Client: What surface of the target does this binder cover?

Consultant: The target is a MoaD/ThiS family protein from Caldalkalibacillus. The antibody Fv covers a face of strands and neighbouring loops, mixing hydrophobic and charged side chains. All structures and binding outcomes here are computed, not measured.

Client: These are the sequences.

Target: MHIYLRAYGHLEHYLQQGEYAGDDQQWVKLKTDSLSIKSIIRSLGIPDQEVCFLVRNGEFMDWDEQVQEGDRIELIPPIEGG

Starting Fv: VH: QVQLQESGPGLVAPSQSLSITCTVSGFSLTNYRVNWVRQPPGKGLEWLGMISVSGSTYYNSALKSRLSISKDNSKSQVFLKMNSLHTDDTARYYCARVEAGFLPYWGQGTTLTVSS VL: DIVLTQSPASLSASVGETVTITCRASGNIRGVLAWYQQKQGKSPQLLVYYVILLADGVPSRFSGSGSGTQYSLKINSLQPDDFGSYYCQHKDNTSGTFGGGTKLEIK

Computed backbone of the complex, before any changes:
């Protein structure tokens, strides 16, 4: 199964090893056998607390929702700070 | 390069219907959501609605009975229809593409005037 | 439905001043808030999203803050190009409410 990931802020460095996704250049194409977004994020070495929001195909996604073939998922870091 | 362009009738009589087309390029409507926003002269931005990648639609609750959004993925077009126009519907109408849940890409907008 | 109240509705300031614009939500929006700038006659431009993340090309003199129901946009050292209107927005999967706007004018 293939999905597409994009990360924002400091999370960008976790995706530097990923495959380049065509002409958009902002998406990483990932091959995975997992349906769990939590498991996929952990497999990238990202601690759970470093992702605050998940956006799947332009919609906010709960952590227990399953991914599907071709999903475009955006990882948003915690918004604390300043 | 991501682009959106609105086109519409410019001038419409009251009680008539509005139809505006958003033509997009540089991305596929199967991958990105599109929103519609309007702005009356000298006033603020008003969110009208949006269409998901799957074609599900959501509307501003105050306008829902008069609005319809649809798209044609193969033509790269999103359509806004509004019925029963009133002079208060005079505004600049924008389409915009979602990224990370918000709207970094906007069309230039098209002006609708509702006047006898 | 979430309602966003911006203050002030209008603001006069001089080049080089620092200004703060506020956006209050009628309920907890958990930081799902963006700020847009609109110069007269132009389309809105995204400035800040998720409270603190700057959109591409936005200078660091813009900064956002807040949590829960209270949010702010701060503009340090105003430039002539910063005058115009500013809008906050909250979105969820079914709506995309804007605040009423703040017009920033040259003094």
């Amino acid at each position: 199964m293939h999905i597409y990931l994009r990360a924002y802020g400091h999370l960008e460095h976790y995706l530097q090893q990923g495959e380049y996704a065509g002409d958009d250049q902002q998406w990483v194409k990932l091959k995975t056998d997992s349906l769990s977004i939590k498991s996929i994020i952990r497999s990238l070495g990202i601690p759970d607390q470093e992702v605050c929001f998940l956006v799947r195909n332009g919609e906010f996604m709960d952590w227990d929702e399953q991914v599907q073939e071709g999903d475009r998922i955006e990882l948003i870091p915690p918004i604390e700070g300043g | 390069q991501v682009q959106l362009q609105e086109s519409g009738p410019g001038l419409v009589a009251p009680s008539q219907s509005l139809s505006i087309t958003c033509t997009v390029s540089g991305f596929s409507l199967t991958n990105y959501r599109v929103n519609w926003v309007r702005q009356p002269p000298g006033k603020g931005l008003e969110w009208l609605g949006m269409i998901s990648v799957s074609g599900s639609t959501y509307y501003n609750s105050a306008l829902k009975s008069r609005l319809s959004i649809s798209k044609d993925n193969s033509k790269s077009q999103v359509f806004l229809k509004m019925n029963s126009l009133h002079t208060d519907d005079t505004a600049r109408y924008y389409c915009a593409r979602v990224e990370a849940g918000f709207l970094p890409y906007w069309g230039q907008g098209t002006t609708l005037t509702v006047s006898s | 439905d979430i309602v966003l109240t911006q203050s002030p509705a209008s603001l006069s300031a001089s080049v080089g001043e620092t200004v703060t614009i506020t956006c209050r939500a009628s309920g907890n929006i958990r930081g799902v808030l963006a700020w847009y700038q609109q110069k007269q006659g132009k389309s809105p431009q995204l400035l800040v999203y998720y409270v603190i993340l700057l959109a591409d090309g936005v200078p660091s003199r813009f900064s956002g803050s807040g949590s829960g129901t209270q949010y702010s946009l701060k503009i340090n050292s105003l430039q002539p190009d910063d005058f115009g209107s500013y809008y906050c927005q909250h979105k969820d999967n079914t709506s995309g409410t804007f605040g009423g706007g703040t017009k920033l004018e040259i003094k």

Consultant: Numbering is sequential along each chain. H: and L: mark the heavy and light chains; target residues have no prefix. Each round modifies the reference, the best design so far.

Client: Does L:Y49F bind more tightly or more loosely than the start?

Consultant: More tightly, by prediction, so it becomes the reference. This framework position rests against Tyr8 with either ring. Removing the hydroxyl may make that contact cheaper to bury.

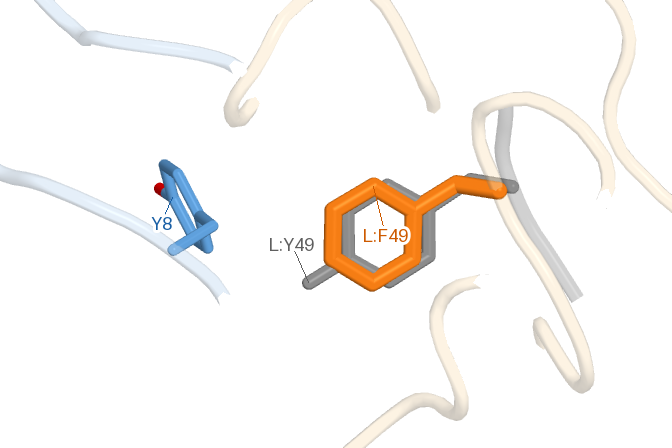
L:Y49F beside Tyr8, with the old side chain gray, the new one orange and target residues blue. Dashes in these pictures mark polar contacts in a single prediction; the text goes by what most predictions agree on, which may be fewer bonds.

Client: Does combining H:A100Y and L:G31W weaken binding?

Consultant: Yes, the predicted binding is far weaker. H:Ala100 in CDR-H3 lies against Tyr8 and hydrogen-bonds through its backbone to Glu74, while L:Gly31 in CDR-L1 grazes Ile79. The variant has no reliable pose. Crowding is plausible, but either large ring could be responsible.

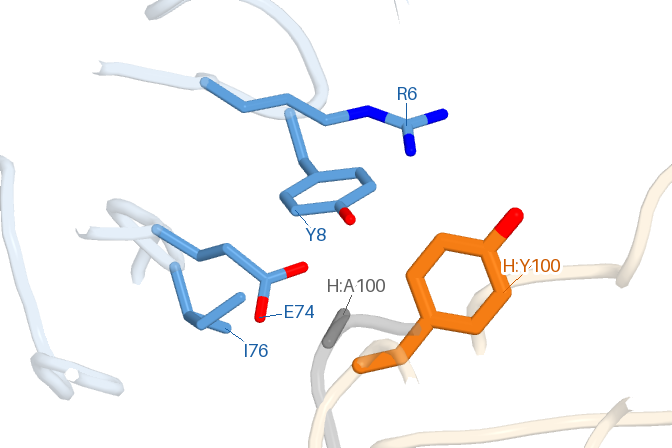
H:A100Y with Arg6, Tyr8, Glu74 and Ile76.

Client: What is the net effect of H:Y32V?

Consultant: A predicted loss. H:Tyr32 in CDR-H1 both packs against Trp27 and hydrogen-bonds to it. Valine, apparently too short, keeps no stable target contact.

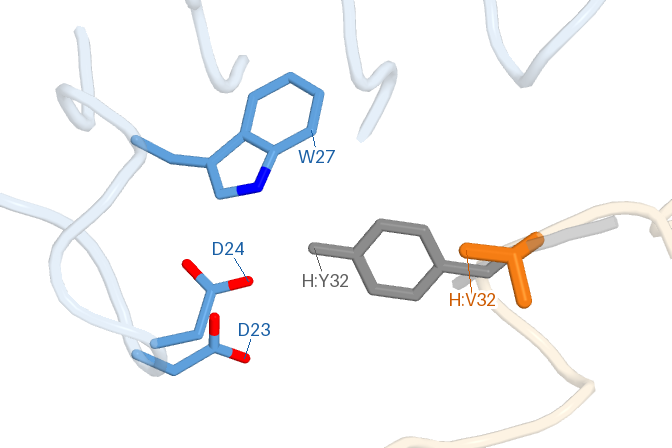
H:Y32V near Asp23, Asp24 and Trp27.

Client: Could L:Y50D give a tighter hold?

Consultant: No, a much looser one is expected. L:Tyr50 in CDR-L2 covers Phe53, Phe60 and Ile76. With aspartate, the binder cannot be placed confidently; a small charged group probably suits this hydrophobic patch poorly.

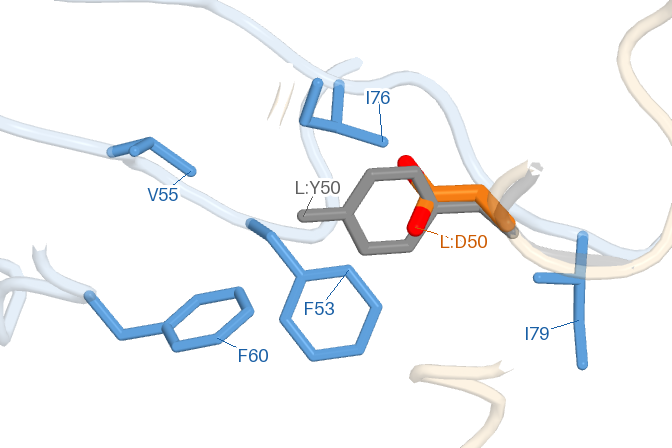
L:Y50D, laid onto the earlier pose, with Phe53, Val55, Phe60, Ile76 and Ile79.

Client: Is L:R30K an improvement or a regression?

Consultant: Neither; it is predicted to perform on par. In CDR-L1, arginine only brushes Phe53, and lysine brushes Phe53 and Ile79. Both are positive and peripheral, and the reference stays.

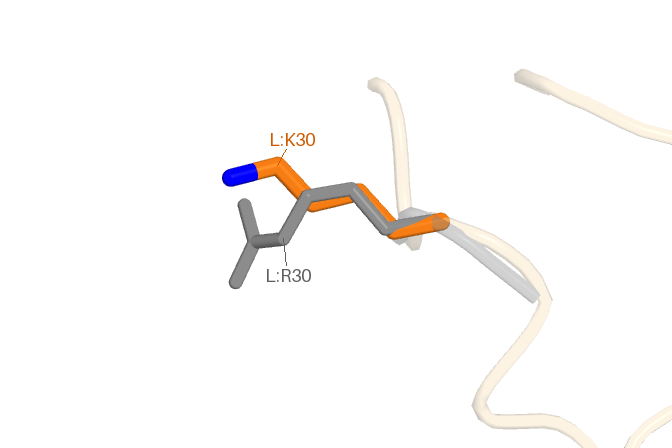
L:R30K, with no target residue close enough to draw.

Client: With H:Y32F and L:D92M together, is binding tighter or looser?

Consultant: Looser, in the model. H:Phe32 packs against Trp27 and Arg72 but lacks the hydrogen bond to Trp27. In CDR-L3, L:Met92 presses on Phe60, which aspartate hardly reaches. H:Glu99 also sits near the like-charged Glu74. The missing hydroxyl may matter, but the substitutions cannot be judged separately.

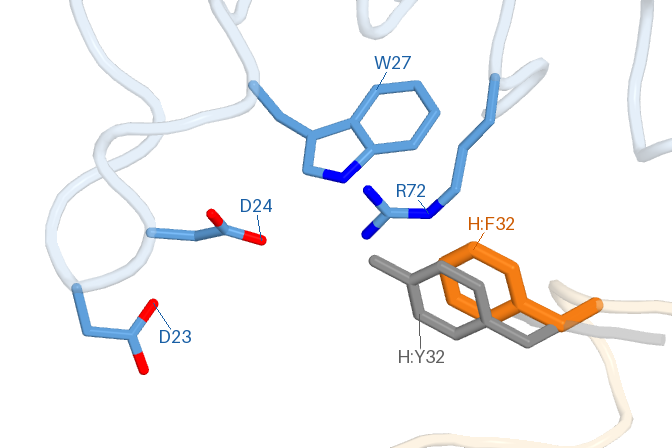
H:Y32F with Asp23, Asp24, Trp27 and Arg72.

Client: Does H:R33Q make a weaker binder?

Consultant: A stronger one is predicted, and it becomes the reference. H:Arg33 in CDR-H1 packs against Gly58 and Glu59, forming a hydrogen bond to the Gly58 backbone and a salt bridge with Glu59. Glutamine merely skims that loop, and H:Glu99 lies close to Glu74. These contacts do not explain the gain.

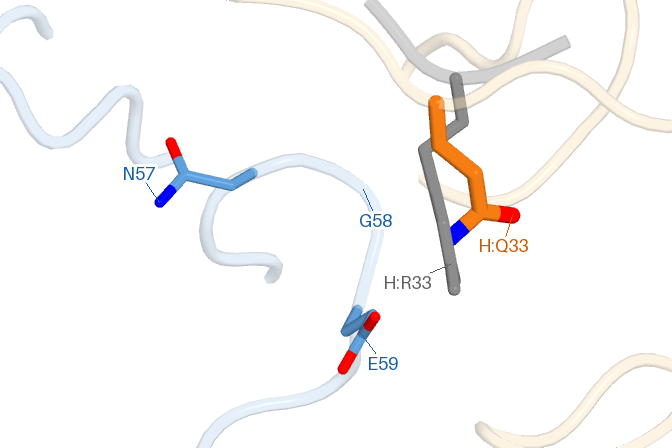
H:R33Q beside Asn57, Gly58 and Glu59.

Client: What does H:Y105F do overall?

Consultant: It has no net predicted effect and is set aside. Neither ring at this CDR-H3 position contacts the target steadily. Elsewhere, L:Tyr50 replaces L:Ile52 against Ile79, and H:Ser28 loses a backbone hydrogen bond to Asp23.

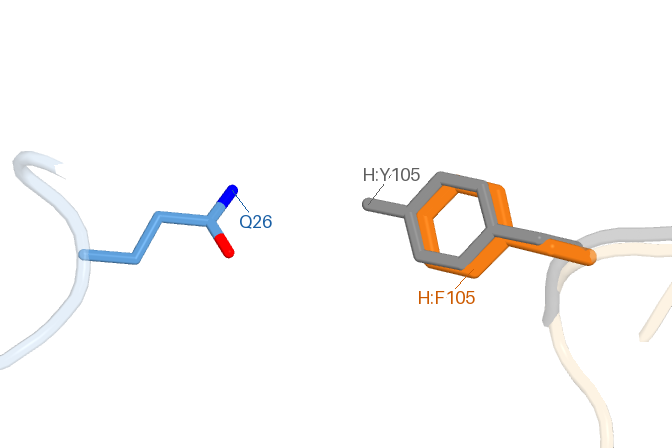
H:Y105F near Gln26.

Client: Could H:F27H tighten the hold?

Consultant: No, the computed hold is looser. In CDR-H1, histidine meets Asp23 more closely than phenylalanine does, but H:Tyr32 leaves Trp27 for Arg72. Losing that packing and hydrogen bond may outweigh the new contacts.

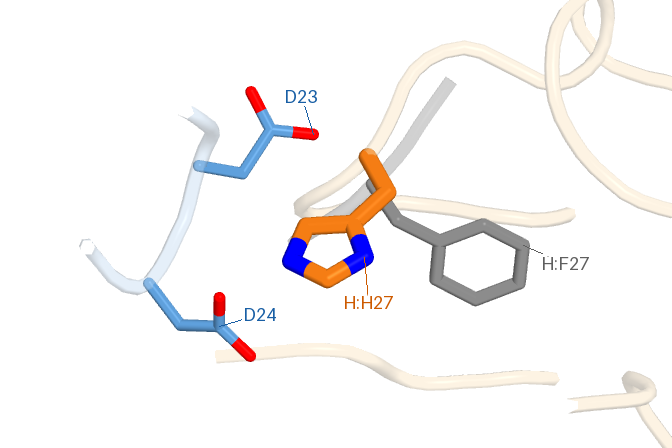
H:F27H near Asp23 and Asp24.

Client: Is H:G101E a step forward or back?

Consultant: Neither, by prediction, so the reference stands. H:Gly101 in CDR-H3 scarcely reaches Val55 and Gly58. Glutamate lies against Val55, Glu59 and Phe60 and hydrogen-bonds to the Glu59 backbone. Placing a negative charge beside Glu59 may cancel the benefit of filling that space.

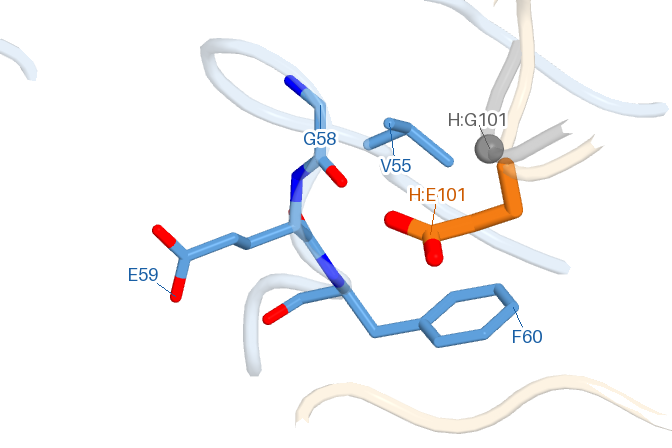
H:G101E with Val55, Gly58, Glu59 and Phe60.

Client: Do H:E99D and H:G101I together bind more tightly or more loosely?

Consultant: More tightly in the prediction, and both enter the reference. In CDR-H3, the shorter H:Asp99 keeps the salt bridge with Arg6 without glutamate's closeness to Glu74. H:Ile101 fills the space against Val55, Glu59 and Phe60 with no charge. H:Asn31 gains a hydrogen bond to Arg72, and H:Arg97 one to Gln26, though it nears the positive Arg6. Either substitution, or both, could supply the gain.

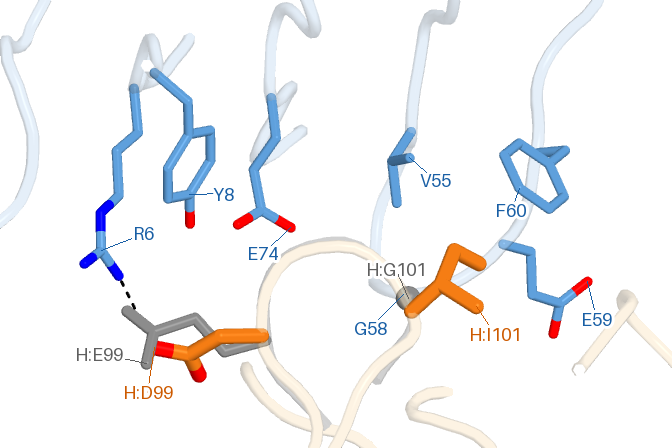
H:E99D and H:G101I with Arg6, Val55, Glu59, Phe60 and Glu74.

Client: Is binding weaker with H:N31G plus L:I52R?

Consultant: Not weaker, just equivalent as modelled, and neither is kept. In CDR-H1, glycine gives up asparagine's packing and hydrogen bond with Arg72. In CDR-L2, isoleucine grazes Pro78 and Glu80, whereas arginine grazes Ile79. The Arg72 bond looks dispensable, unless the effects offset each other.

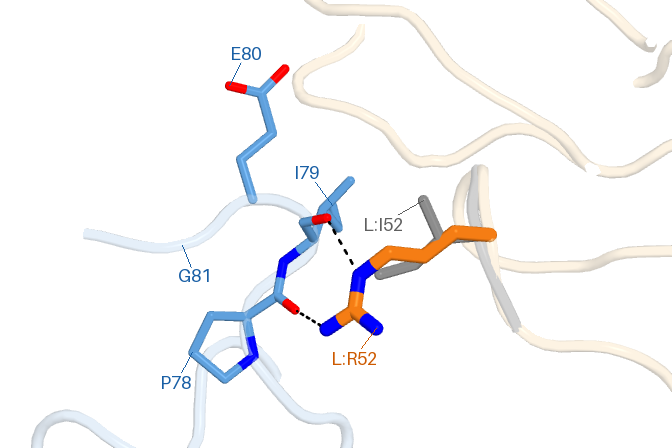
L:I52R beside Pro78, Ile79, Glu80 and Gly81.

Client: What is the net effect of L:I52P?

Consultant: None is predicted, so isoleucine stays. Proline settles against Ile79, but L:Tyr50 loses that contact. L:Arg30 meets Phe53, while H:Arg97 and H:Tyr105 lose hydrogen bonds to Gln26. These changes may balance.

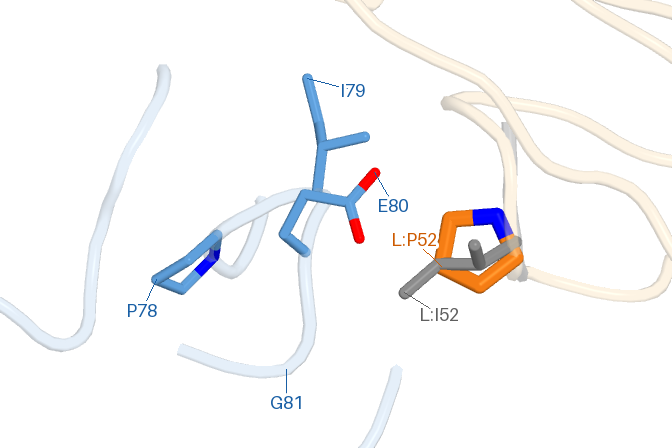
L:I52P beside Pro78, Ile79, Glu80 and Gly81.

Client: Could H:I101N strengthen the grip?

Consultant: No, a looser grip is expected. Asparagine keeps Phe60 but loses isoleucine's packing against Val55 and Glu59. A short polar side chain seems to cover this spot poorly.

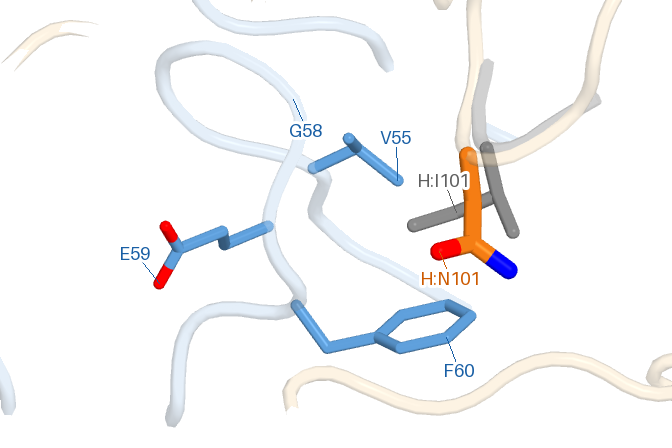
H:I101N with Val55, Gly58, Glu59 and Phe60.

Client: Is H:I101M better or worse?

Consultant: It is predicted to be on par, leaving the reference unchanged. Methionine reaches Val55, Glu59 and Phe60 as isoleucine does, suggesting that nonpolar bulk matters more than exact shape.

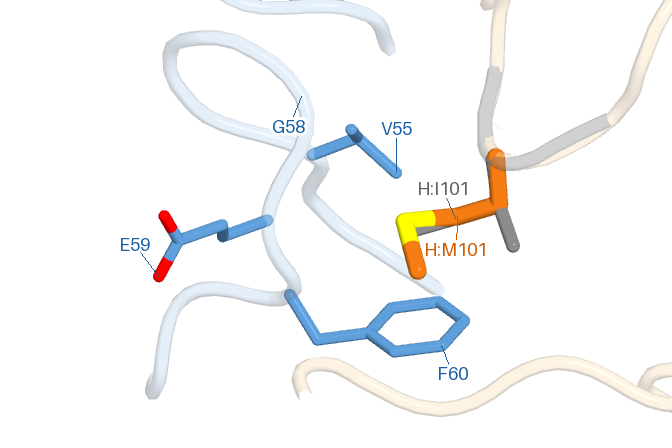
H:I101M with Val55, Gly58, Glu59 and Phe60.

Client: On the current reference, does H:Y105F bind more tightly or more loosely?

Consultant: About as well, by prediction, and it is not adopted. H:Tyr105 now hydrogen-bonds to Gln26. Phenylalanine cannot, and the bond from H:Arg97 goes too, so these bonds appear to add little.

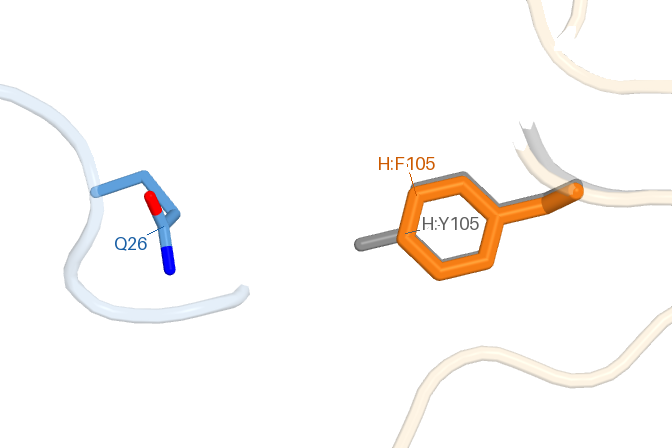
H:Y105F in the updated reference, near Gln26.

Client: Does pairing H:R97Y with H:V98Q weaken binding?

Consultant: Yes, a large loss is predicted. H:Tyr97 has no lasting target contact, losing arginine's bond to Gln26 along with its closeness to Arg6. H:Gln98 hydrogen-bonds to the backbone of Gly58, which valine only brushes. Elsewhere, H:Val53 leaves Asn57, H:Ile101 leaves Glu59, and H:Asp99 approaches Glu74. Changing the base of CDR-H3 may distort the loop, though neither substitution can be singled out.

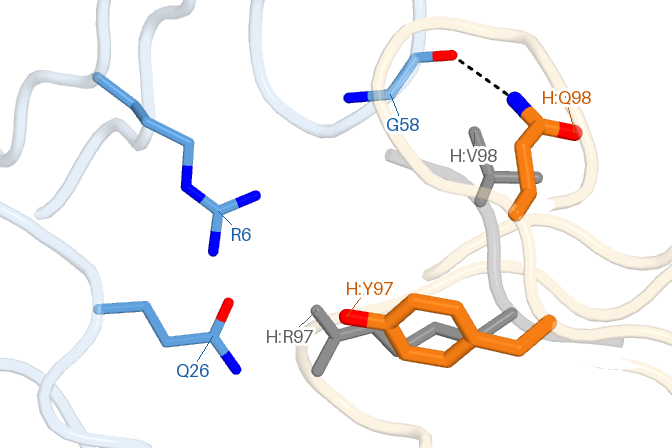
H:R97Y and H:V98Q with Arg6, Gln26 and Gly58.

Client: Which design is best overall?

Consultant: The one carrying L:Y49F, H:R33Q, H:E99D and H:G101I. Its modelled interface is confident, and its predicted binding is far better than the start's.

Its sequence: VH: QVQLQESGPGLVAPSQSLSITCTVSGFSLTNYQVNWVRQPPGKGLEWLGMISVSGSTYYNSALKSRLSISKDNSKSQVFLKMNSLHTDDTARYYCARVDAIFLPYWGQGTTLTVSS VL: DIVLTQSPASLSASVGETVTITCRASGNIRGVLAWYQQKQGKSPQLLVFYVILLADGVPSRFSGSGSGTQYSLKINSLQPDDFGSYYCQHKDNTSGTFGGGTKLEIK

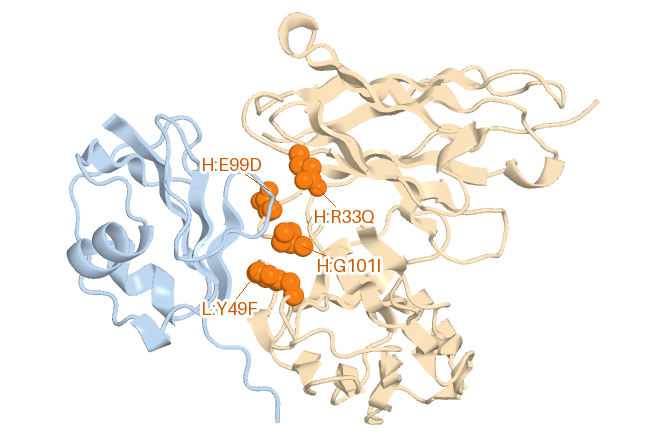
The final complex, with the target pale blue, the binder pale orange and side chains that differ from the start as orange spheres.

Client: What does this target want from a binder?

Consultant: The predictions favor nonpolar cover for its hydrophobic face: aromatic L:Tyr50 over Phe53, Phe60, Ile76 and Ile79, isoleucine or methionine at H:101 against Val55 and Phe60, and L:Phe49 against Tyr8. L:Val32 and L:Asn93 also contact Phe60, though neither is varied here.

Around that core, they favor H:Tyr32 packing against and hydrogen-bonding to Trp27, H:Asp99 pairing with Arg6 while clear of Glu74, and glutamine over arginine at H:33. L:30, L:52 and H:105 tolerate the substitutions tried.

They argue against aspartate at L:50, valine at H:32, asparagine at H:101 and histidine at H:27. They also disfavor large rings at H:100 and L:31 together, and the paired change at H:97 and H:98. An extra hydrogen bond or salt bridge does not by itself ensure better predicted binding.